User: The target is a Salmonella outer membrane beta-barrel protein of the Ail/Lom family.

Target sequence: MKKEALVLILSAGIFAINTAQADTNSLTAGYSQGKMKDGGNIRGVNVKYHYQGDFPVGIITSLTYMYDNDRSSGTDEDTGETYHEKSNVKYGSLMVGPTYQVTDSFSLYALVGAAILKARDKENGTWEDGSPYTVSASANEKALAWGAGVQMNPTKNFVIDVGYEGSRELLTQINGFNIGVGYRF

Starting nanobody, numbered sequentially along the chain: QVQLQESGGGLVQPGGSLRLSCAASGFTLSRYSMGWFRQAPGKEREFVAASSRSGGSTNYADSVKGRFTISTDNAKNTVYLQMNSLNSGDTAVYYCAASQFHRPYFFFRFAVNYWGQGTQVTVSS

The two are predicted to dock like this:
């Protein structure tokens, strides 16, 4: 059932793309890496869609997903206390903004939108007397996000995307970059 | 039943020093990681320093590293924050925090089991 709807949506998108011979569409996908202030790195993927019509200003949409998973365990040799910790961080962003076509092979863009950061941490273990403990914490936060970057076309159909994105009001400050390649059609 | 009581705040000149204390009652300090947070007017509560529950490792915010030192005295069930070379950016209410997680992490403020009531530190020029 959902497959038929997906095919129809994809087909409609293909028709929309093919109806404007002067217009171009670019789809890029690539690697994203972000850094949490006072924390570690997150890593993932970015996808961007860039529509350019006859006018020098076009539209670009960006979707980013990054994550980090960590596990740690230990035993205090002096007390015999143990711990087992699992930590998970997930970041997502959706942004949109204008592009400016500087040349046929070079465009600038700026982005604004929203990001969400979800963190989950769980720990269990034993105290020195052998009694067990379990603790967990989770948090999520949504905030404004922004970005900027360039798209380059070394050939008519090849796209290189290099971008920056960030958000300051999540659980921590996030700064990251995106590098992608794709197809202009 | 569990209580954290801070003391040692006050007014100090730039470049001066203060030592904050946090006395814990109702639990054994060595079973908790302990930390200090601060909140300036109009800002969110931010991490300052933390010590793992065994005392084996410490962690500091970049803005205070080299100037502040966290320590614990298990016999007195008390955690301390020695603050040196204070500047106007250190003006805030300082909160003691306790968590059963074995060591602090960047979202430690959301994993705190117990908070103190806070003590005001003011650095005036």
């Amino acid at each position: 059932m959902k497959k038929e709807a997906l095919v129809l949506i994809l087909s409609a998108g293909i028709f929309a793309i093919n109806t404007a011979q002067a217009d171009t569409n670019s789809l890029t996908a690539g690697y994203s890496q972000g850094k949490m202030k006072d924390g570690g790195n997150i890593r993932g993927v970015n996808v961007k869609y860039h529509y350019q019509g006859d006018f020098p200003v076009g539209i670009i949409t960006s979707l980013t997903y990054m994550y980090d998973n960590d596990r740690s365990s230990g035993t205090d040799e002096d007390t015999g206390e143990t711990y087992h910790e699992k930590s998970n961080v997930k970041y997502g962003s959706l942004m949109v903004g204008p592009t400016y076509q500087v040349t046929d092979s070079f465009s600038l863009y700026a982005l604004v939108g929203a990001a969400i950061l979800k963190a989950r941490d769980k720990e269990n273990g034993t105290w020195e007397d052998g009694s067990p403990y379990t603790v967990s914490a989770s948090a999520n936060e949504k905030a404004l996000a922004w970005g900027a970057g360039v798209q380059m076309n070394p050939t008519k159909n090849f796209v290189i995307d290099v971008g920056y994105e960030g958000s300051r009001e999540l659980l921590t400050q996030i700064n990251g970059f995106n590098i992608g390649v794709g197809y202009r059609f | 039943q569990v209580q954290l009581q801070e003391s040692g705040g006050g007014l100090v000149q730039p470049g001066g020093s203060l030592r904050l204390s946090c006395a814990a009652s109702g639990f054994t300090l060595s079973r908790y990681s302990m930390g200090w947070f601060r909140q300036a007017p109009g800002k969110e509560r931010e991490f300052v320093a933390a010590s793992s529950r065994s005392g084996g490792s410490t962690n500091y915010a970049d803005s205070v590293k080299g100037r502040f030192t966290i320590s614990t005295d298990n016999a007195k069930n008390t955690v301390y924050l020695q603050m040196n070379s204070l500047n106007s950016g250190d003006t805030a209410v300082y909160y003691c925090a306790a968590s059963q997680f074995h060591r602090p992490y960047f979202f430690f403020r959301f994993a705190v089991n117990y908070w103190g009531q806070g003590t005001q530190v003011t650095v005036s020029s």

Model: All structures and binding changes here are computed predictions, not measurements.

User: Would R53->F/H102->D hurt how this binder sticks to the target?

Model: Yes, it's predicted to hurt badly, and no reliable pose emerges. In the starting design, the binder's CDR2 R53 forms salt bridges with target E81 and E123 and lies against W127 and Y133. Its CDR3 H102 rests on target Y83 and hydrogen-bonds to E123. Removing a positive charge and adding a negative one probably suits this acidic patch poorly, though the two effects can't be separated.

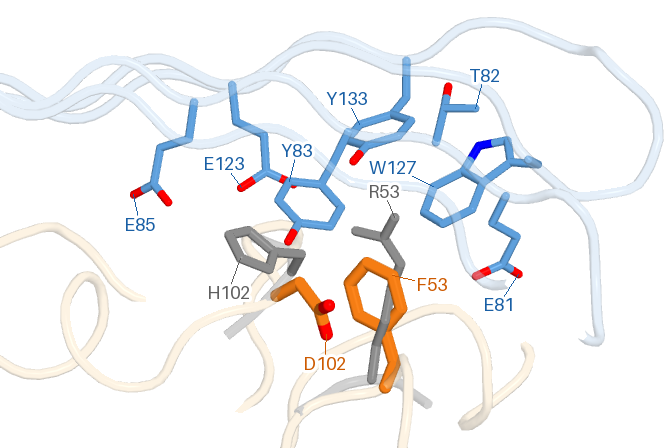
R53->F/H102->D laid onto the earlier pose near target E81, Y83, E123 and W127, with old side chains gray, new ones orange and target residues blue. Only one of the repeated predictions is pictured each time, with dashes for its possible hydrogen bonds; the text follows the consensus of the predictions, so the two can differ.

User: What's your verdict on F106->Y: a help, a hindrance, or neither?

Model: Neither, really, as modelled. This CDR3 position goes from having no lasting contact to touching target G39, while the binder's H102 loses some of its hold on target E123. The starting design remains the incumbent.

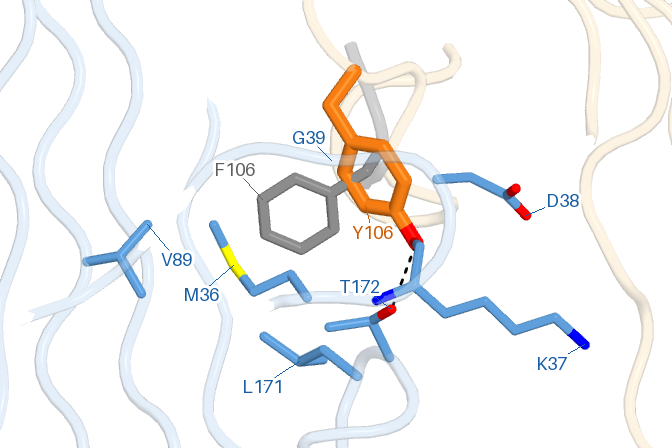
F106->Y with target M36, G39 and V89.

User: Any binding penalty from R31->M/F101->Y?

Model: Yes, a large predicted penalty, with no trustworthy pose. The binder's CDR1 R31 lies on target W127 and pairs with E128 and D129, which methionine has no charge to do. Its F101 sits across target strand residues D121 to E123 and V135 to A137, where an added hydroxyl may fit poorly. Either change could be responsible.

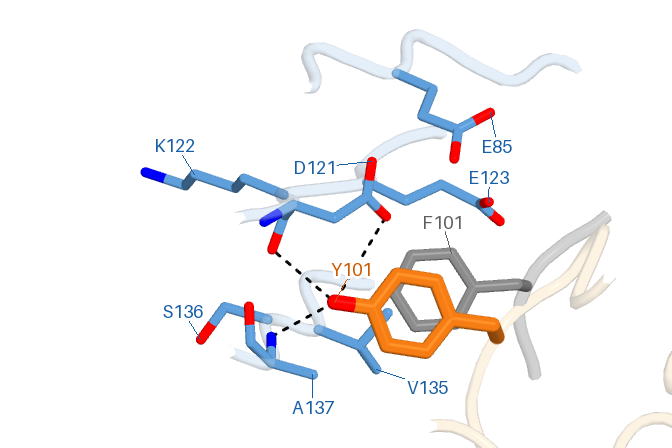
F101->Y with target D121 to E123 and V135 to A137.

User: Predict the direction in which F101->V shifts affinity.

Model: Downward; affinity likely drops sharply, and the binder again finds no convincing placement. This lone change shows that F101 matters. Valine is hydrophobic too, but presumably too short to cover the two target strands that the flat ring spans.

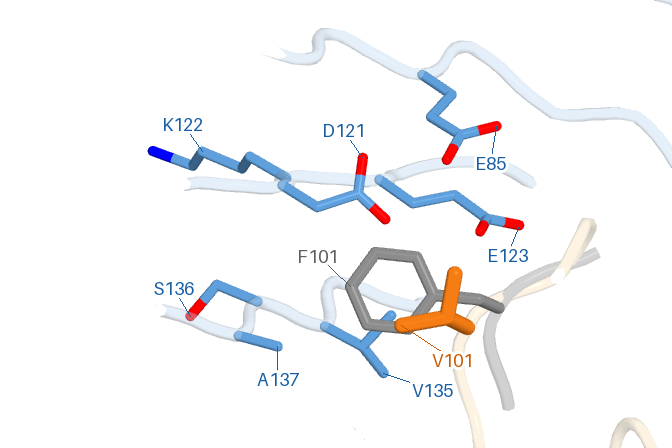
F101->V with target D121, E123, V135 and A137.

User: Would S54->R/Y105->R/F106->Y/F110->Y hurt binding?

Model: No, it should help, actually, and this mutant becomes the incumbent. Where the binder's S54 only grazed target D76, R54 pairs with E81 and E128. Where its Y105 only brushed target D121, R105 pairs with D70. Binder Y106 now nestles against target M36, G39 and V89 and hydrogen-bonds to D68. Binder Y110 extends from target A139 to neighbours including A119, A137 and L171, and hydrogen-bonds to D121.

Positive charges and hydroxyls plausibly suit these carboxylates, but no single change can take the credit, and F106->Y alone was neutral.

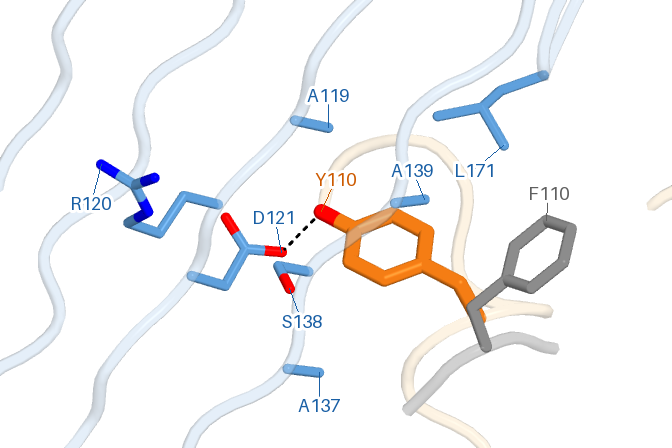
F110->Y with target A119, D121, A139 and L171.

User: Is R105->K/Y110->H a help, a hindrance, or neither?

Model: Neither, by prediction, so the incumbent stays. Binder K105 keeps the salt bridge to target D70 and adds D68, suggesting that lysine can supply the charge. Binder H110 gives up the D121 hydrogen bond and the alanine contacts, resting on target E141 and L171. A new bridge from binder R103 to target E85 may help offset that.

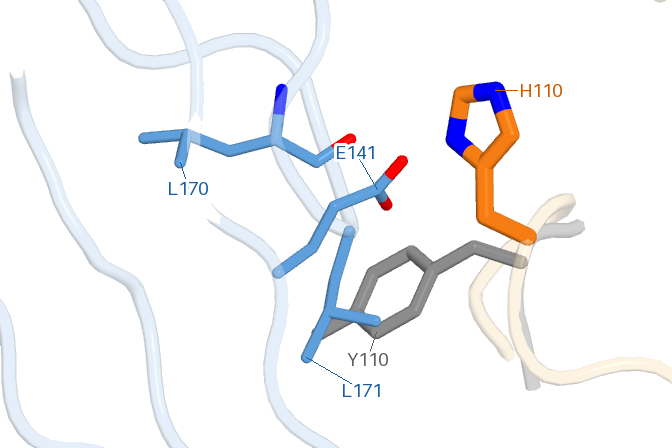
Y110->H with target E141, L170 and L171, the old binder laid onto the new pose.

User: Does P104->L carry a binding penalty?

Model: None; it's a predicted bonus, and this mutant is the new incumbent. Neither residue keeps steady contact with the target, so the effect looks indirect. Replacing the rigid proline may let CDR3 settle differently: the binder's R105 now pairs with target E85 and hydrogen-bonds to S87, although its E46 loses a bridge to target K37.

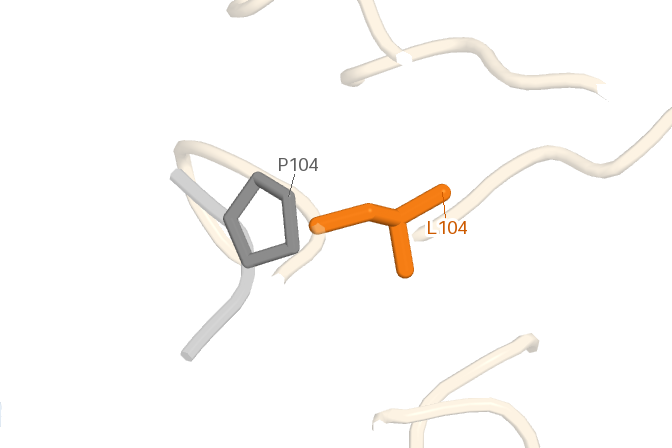
P104->L, with no target residue close enough to draw.

User: Which way does R31->W/R53->Q/F101->Y/R109->F shift affinity?

Model: Downward; affinity likely plummets, with no dependable pose. The binder gives up arginines that bridge to target acids: R31 to D129, R53 to E123 and R109 to E141. None of their replacements carries a charge. The sensitive F101 is altered too, so the blame can't be assigned.

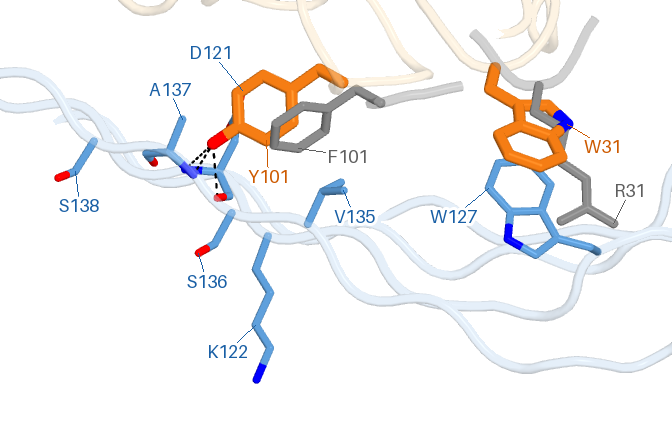
F101->Y/R31->W with target D121, W127, V135 and A137.

User: Would R103->G hurt how the binder sticks?

Model: Yes, it's predicted to hurt. The binder's R103 has no persistent contact in the incumbent, and glycine merely skims target E123, so local contacts don't explain it. Glycine may loosen CDR3, or the lost charge may matter near so acidic a surface. In CDR2, binder R53 slips off target Y133 and R54 stops resting on T79 and E81.

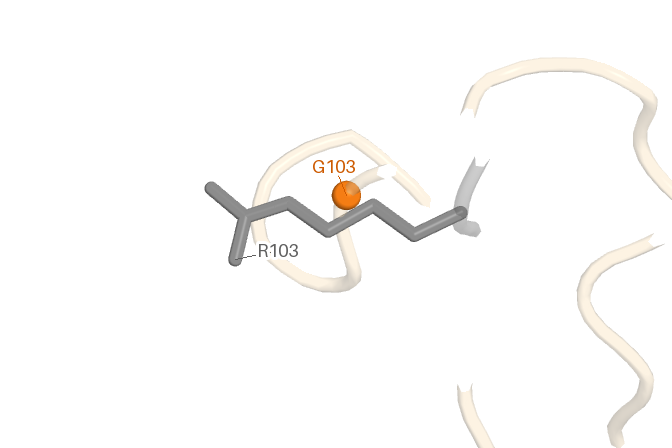
R103->G, with no target residue near enough to show.

User: Your verdict on R54->S/F101->W/F107->Y/F108->L?

Model: A major hindrance, as computed. Binder S54 trades the salt bridges to target E81 and E128 for a hydrogen bond to D76. Binder Y107 largely withdraws from the target M36, L171 and T172 patch, and L108 hardly reaches target D121, which F108 lay against. W101 touches the same residues as F101, so the contacts don't show whether the bigger ring adds to the loss.

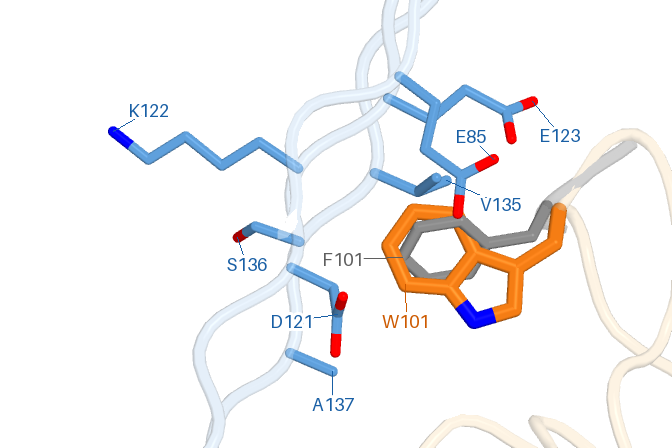
F101->W with target D121, E123, V135 and A137.

User: Any penalty from L29->I?

Model: None predicted, and no bonus either. This conservative CDR1 swap makes no sustained target contact before or after, and the incumbent is kept.

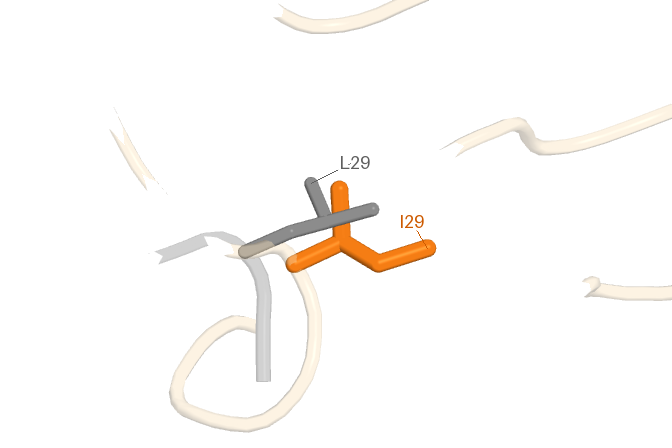
L29->I, with no target residue within drawing range.

User: Predict how R105->L/Y110->F moves affinity.

Model: Downward; affinity likely falls steeply, and the pose shifts. Binder L105 can't reproduce arginine's bonds to target E85 and S87 and loses contact. Binder F110 lacks the hydroxyl that bonded to target D121 and retains only L171. Both changes remove polar groups facing carboxylates, and either or both could explain the drop.

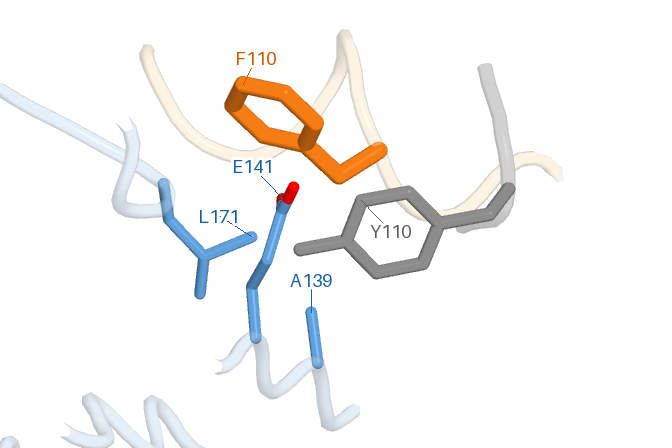
Y110->F with target A139, E141 and L171, the old binder laid onto the new pose.

User: Would R54->F/R105->D/F107->Y/Y110->L hurt binding?

Model: Yes, it's expected to hurt, and the binder repositions. Its F54 lies along target G74 to D76, E81 and Y83 but forms no salt bridges, and its D105 sits against target D38, another acid. Binder Y107 moves to target A119 to D121, hydrogen-bonding to the R120 backbone, while L110 keeps only target A139. The new packing apparently doesn't repay the lost charge pairs and ring contacts.

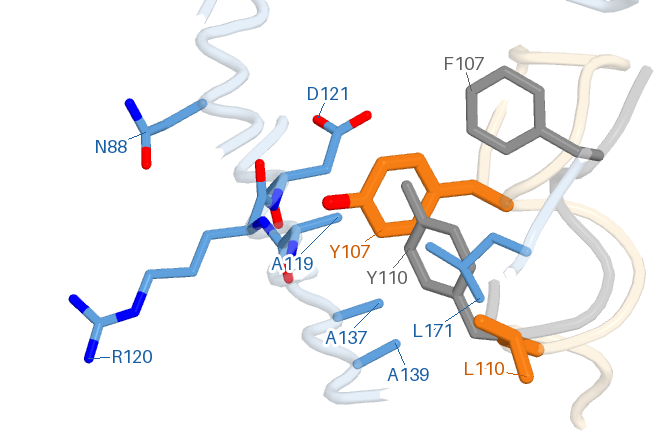
Y110->L/F107->Y with target A119, R120, D121 and A139.

User: Is F107->N/V112->Y a help, a hindrance, or neither?

Model: A help, by prediction, and it becomes the incumbent. Contacts at the changed sites don't explain it: binder N107 abandons target M36, L171 and T172, and position 112 has no regular contact before or after. The pose shifts, though. Binder R103 gains a bridge to target D70, framework E46 regains target K37, and F108 now lies on target A119, L171 and T172. That rearrangement may be the benefit, but it can't be pinned on either change.

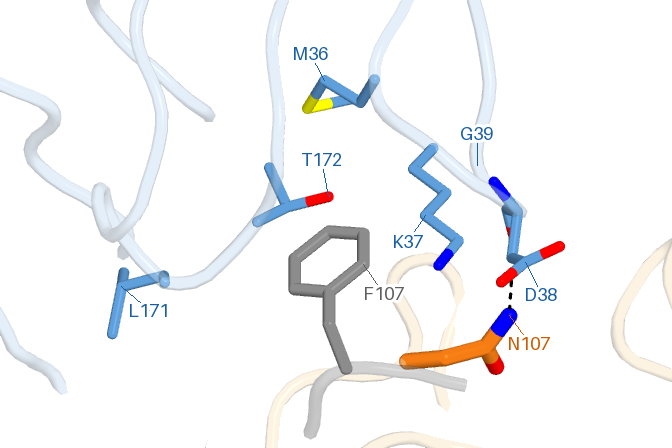
F107->N with target M36, L171 and T172.

User: Any binding penalty from R54->N/L104->P/R105->D/F108->Y?

Model: Yes, a heavy one is predicted. Binder N54 only brushes target D76 and E81, where arginine formed salt bridges. Binder D105 loses target D68 and D70, which probably repel it, and Y108 lets go of target A119. Restoring proline undoes an earlier gain, and the binder's unchanged Y106 loses its hold on target M36 and D68.

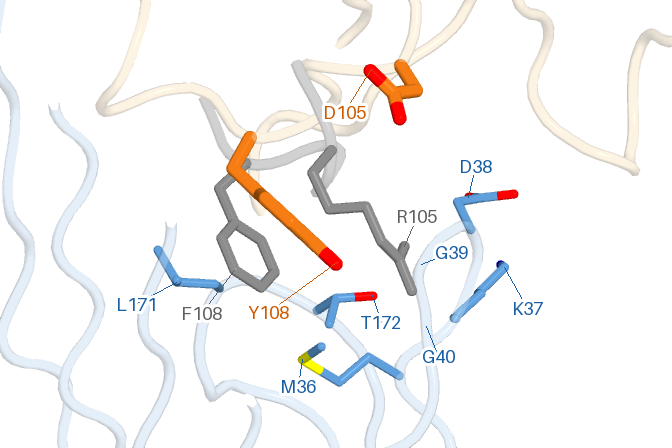
F108->Y/R105->D with target M36, D38, L171 and T172.

User: In which direction does R103->L/R105->K/Y106->Q/F108->Y shift affinity?

Model: Downward; affinity likely drops. Binder L103 forfeits the bridges to target D70 and E85. Binder Q106 loses tyrosine's packing on target M36 and S87 to V89, along with its hydrogen bonds to D68. Y108 again misses target A119. K105, tolerated earlier, now makes no stable contact, perhaps because its neighbours no longer hold the loop in place.

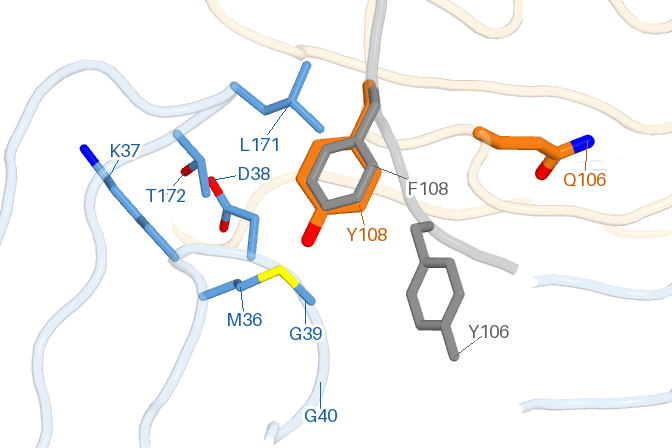
Y106->Q/F108->Y with target M36, G39, L171 and T172, the old binder laid onto the new pose.

User: Which design comes out best overall?

Model: The incumbent carrying S54->R/P104->L/Y105->R/F106->Y/F107->N/F110->Y/V112->Y. It is predicted to bind far better than the start, with a confidently modelled interface.

Its sequence is: QVQLQESGGGLVQPGGSLRLSCAASGFTLSRYSMGWFRQAPGKEREFVAASSRRGGSTNYADSVKGRFTISTDNAKNTVYLQMNSLNSGDTAVYYCAASQFHRLRYNFRYAYNYWGQGTQVTVSS

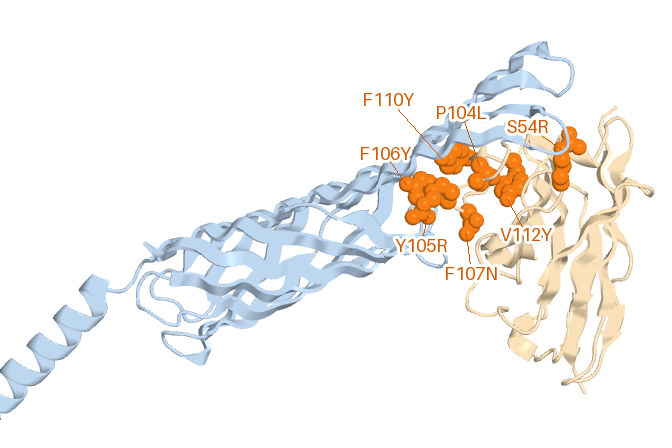
The final complex, with the target pale blue, the binder pale orange and side chains that differ from the start as orange spheres.

User: What does this target want from a binder?

Model: The predictions favor positive charges facing its many acids. Binder R53 meets target E123, R54 meets D76 and E81, R103 meets D70 and E85, R105 meets D68 and D70, and R109 meets E141. Lysine can serve at 105 in some settings.

They also favor rings lying across the strands. Binder F101 covers target D121 to E123 and V135 to A137, with H102 on Y83 and F108 on A119, L171 and T172. Binder Y106 and Y110 combine packing with hydrogen bonds to target D68 and D121, respectively, although a mutant with histidine at 110 holds level. Positions with little contact count too: leucine is preferred to proline at 104, and N107 with Y112 helps as a pair.

The clearest things to avoid are valine at 101 and glycine at 103, each predicted to weaken binding alone. Other replacements of F101, aspartate at 102 or 105, and uncharged substitutes for the interface arginines also look unfavorable, though that evidence comes from combined changes.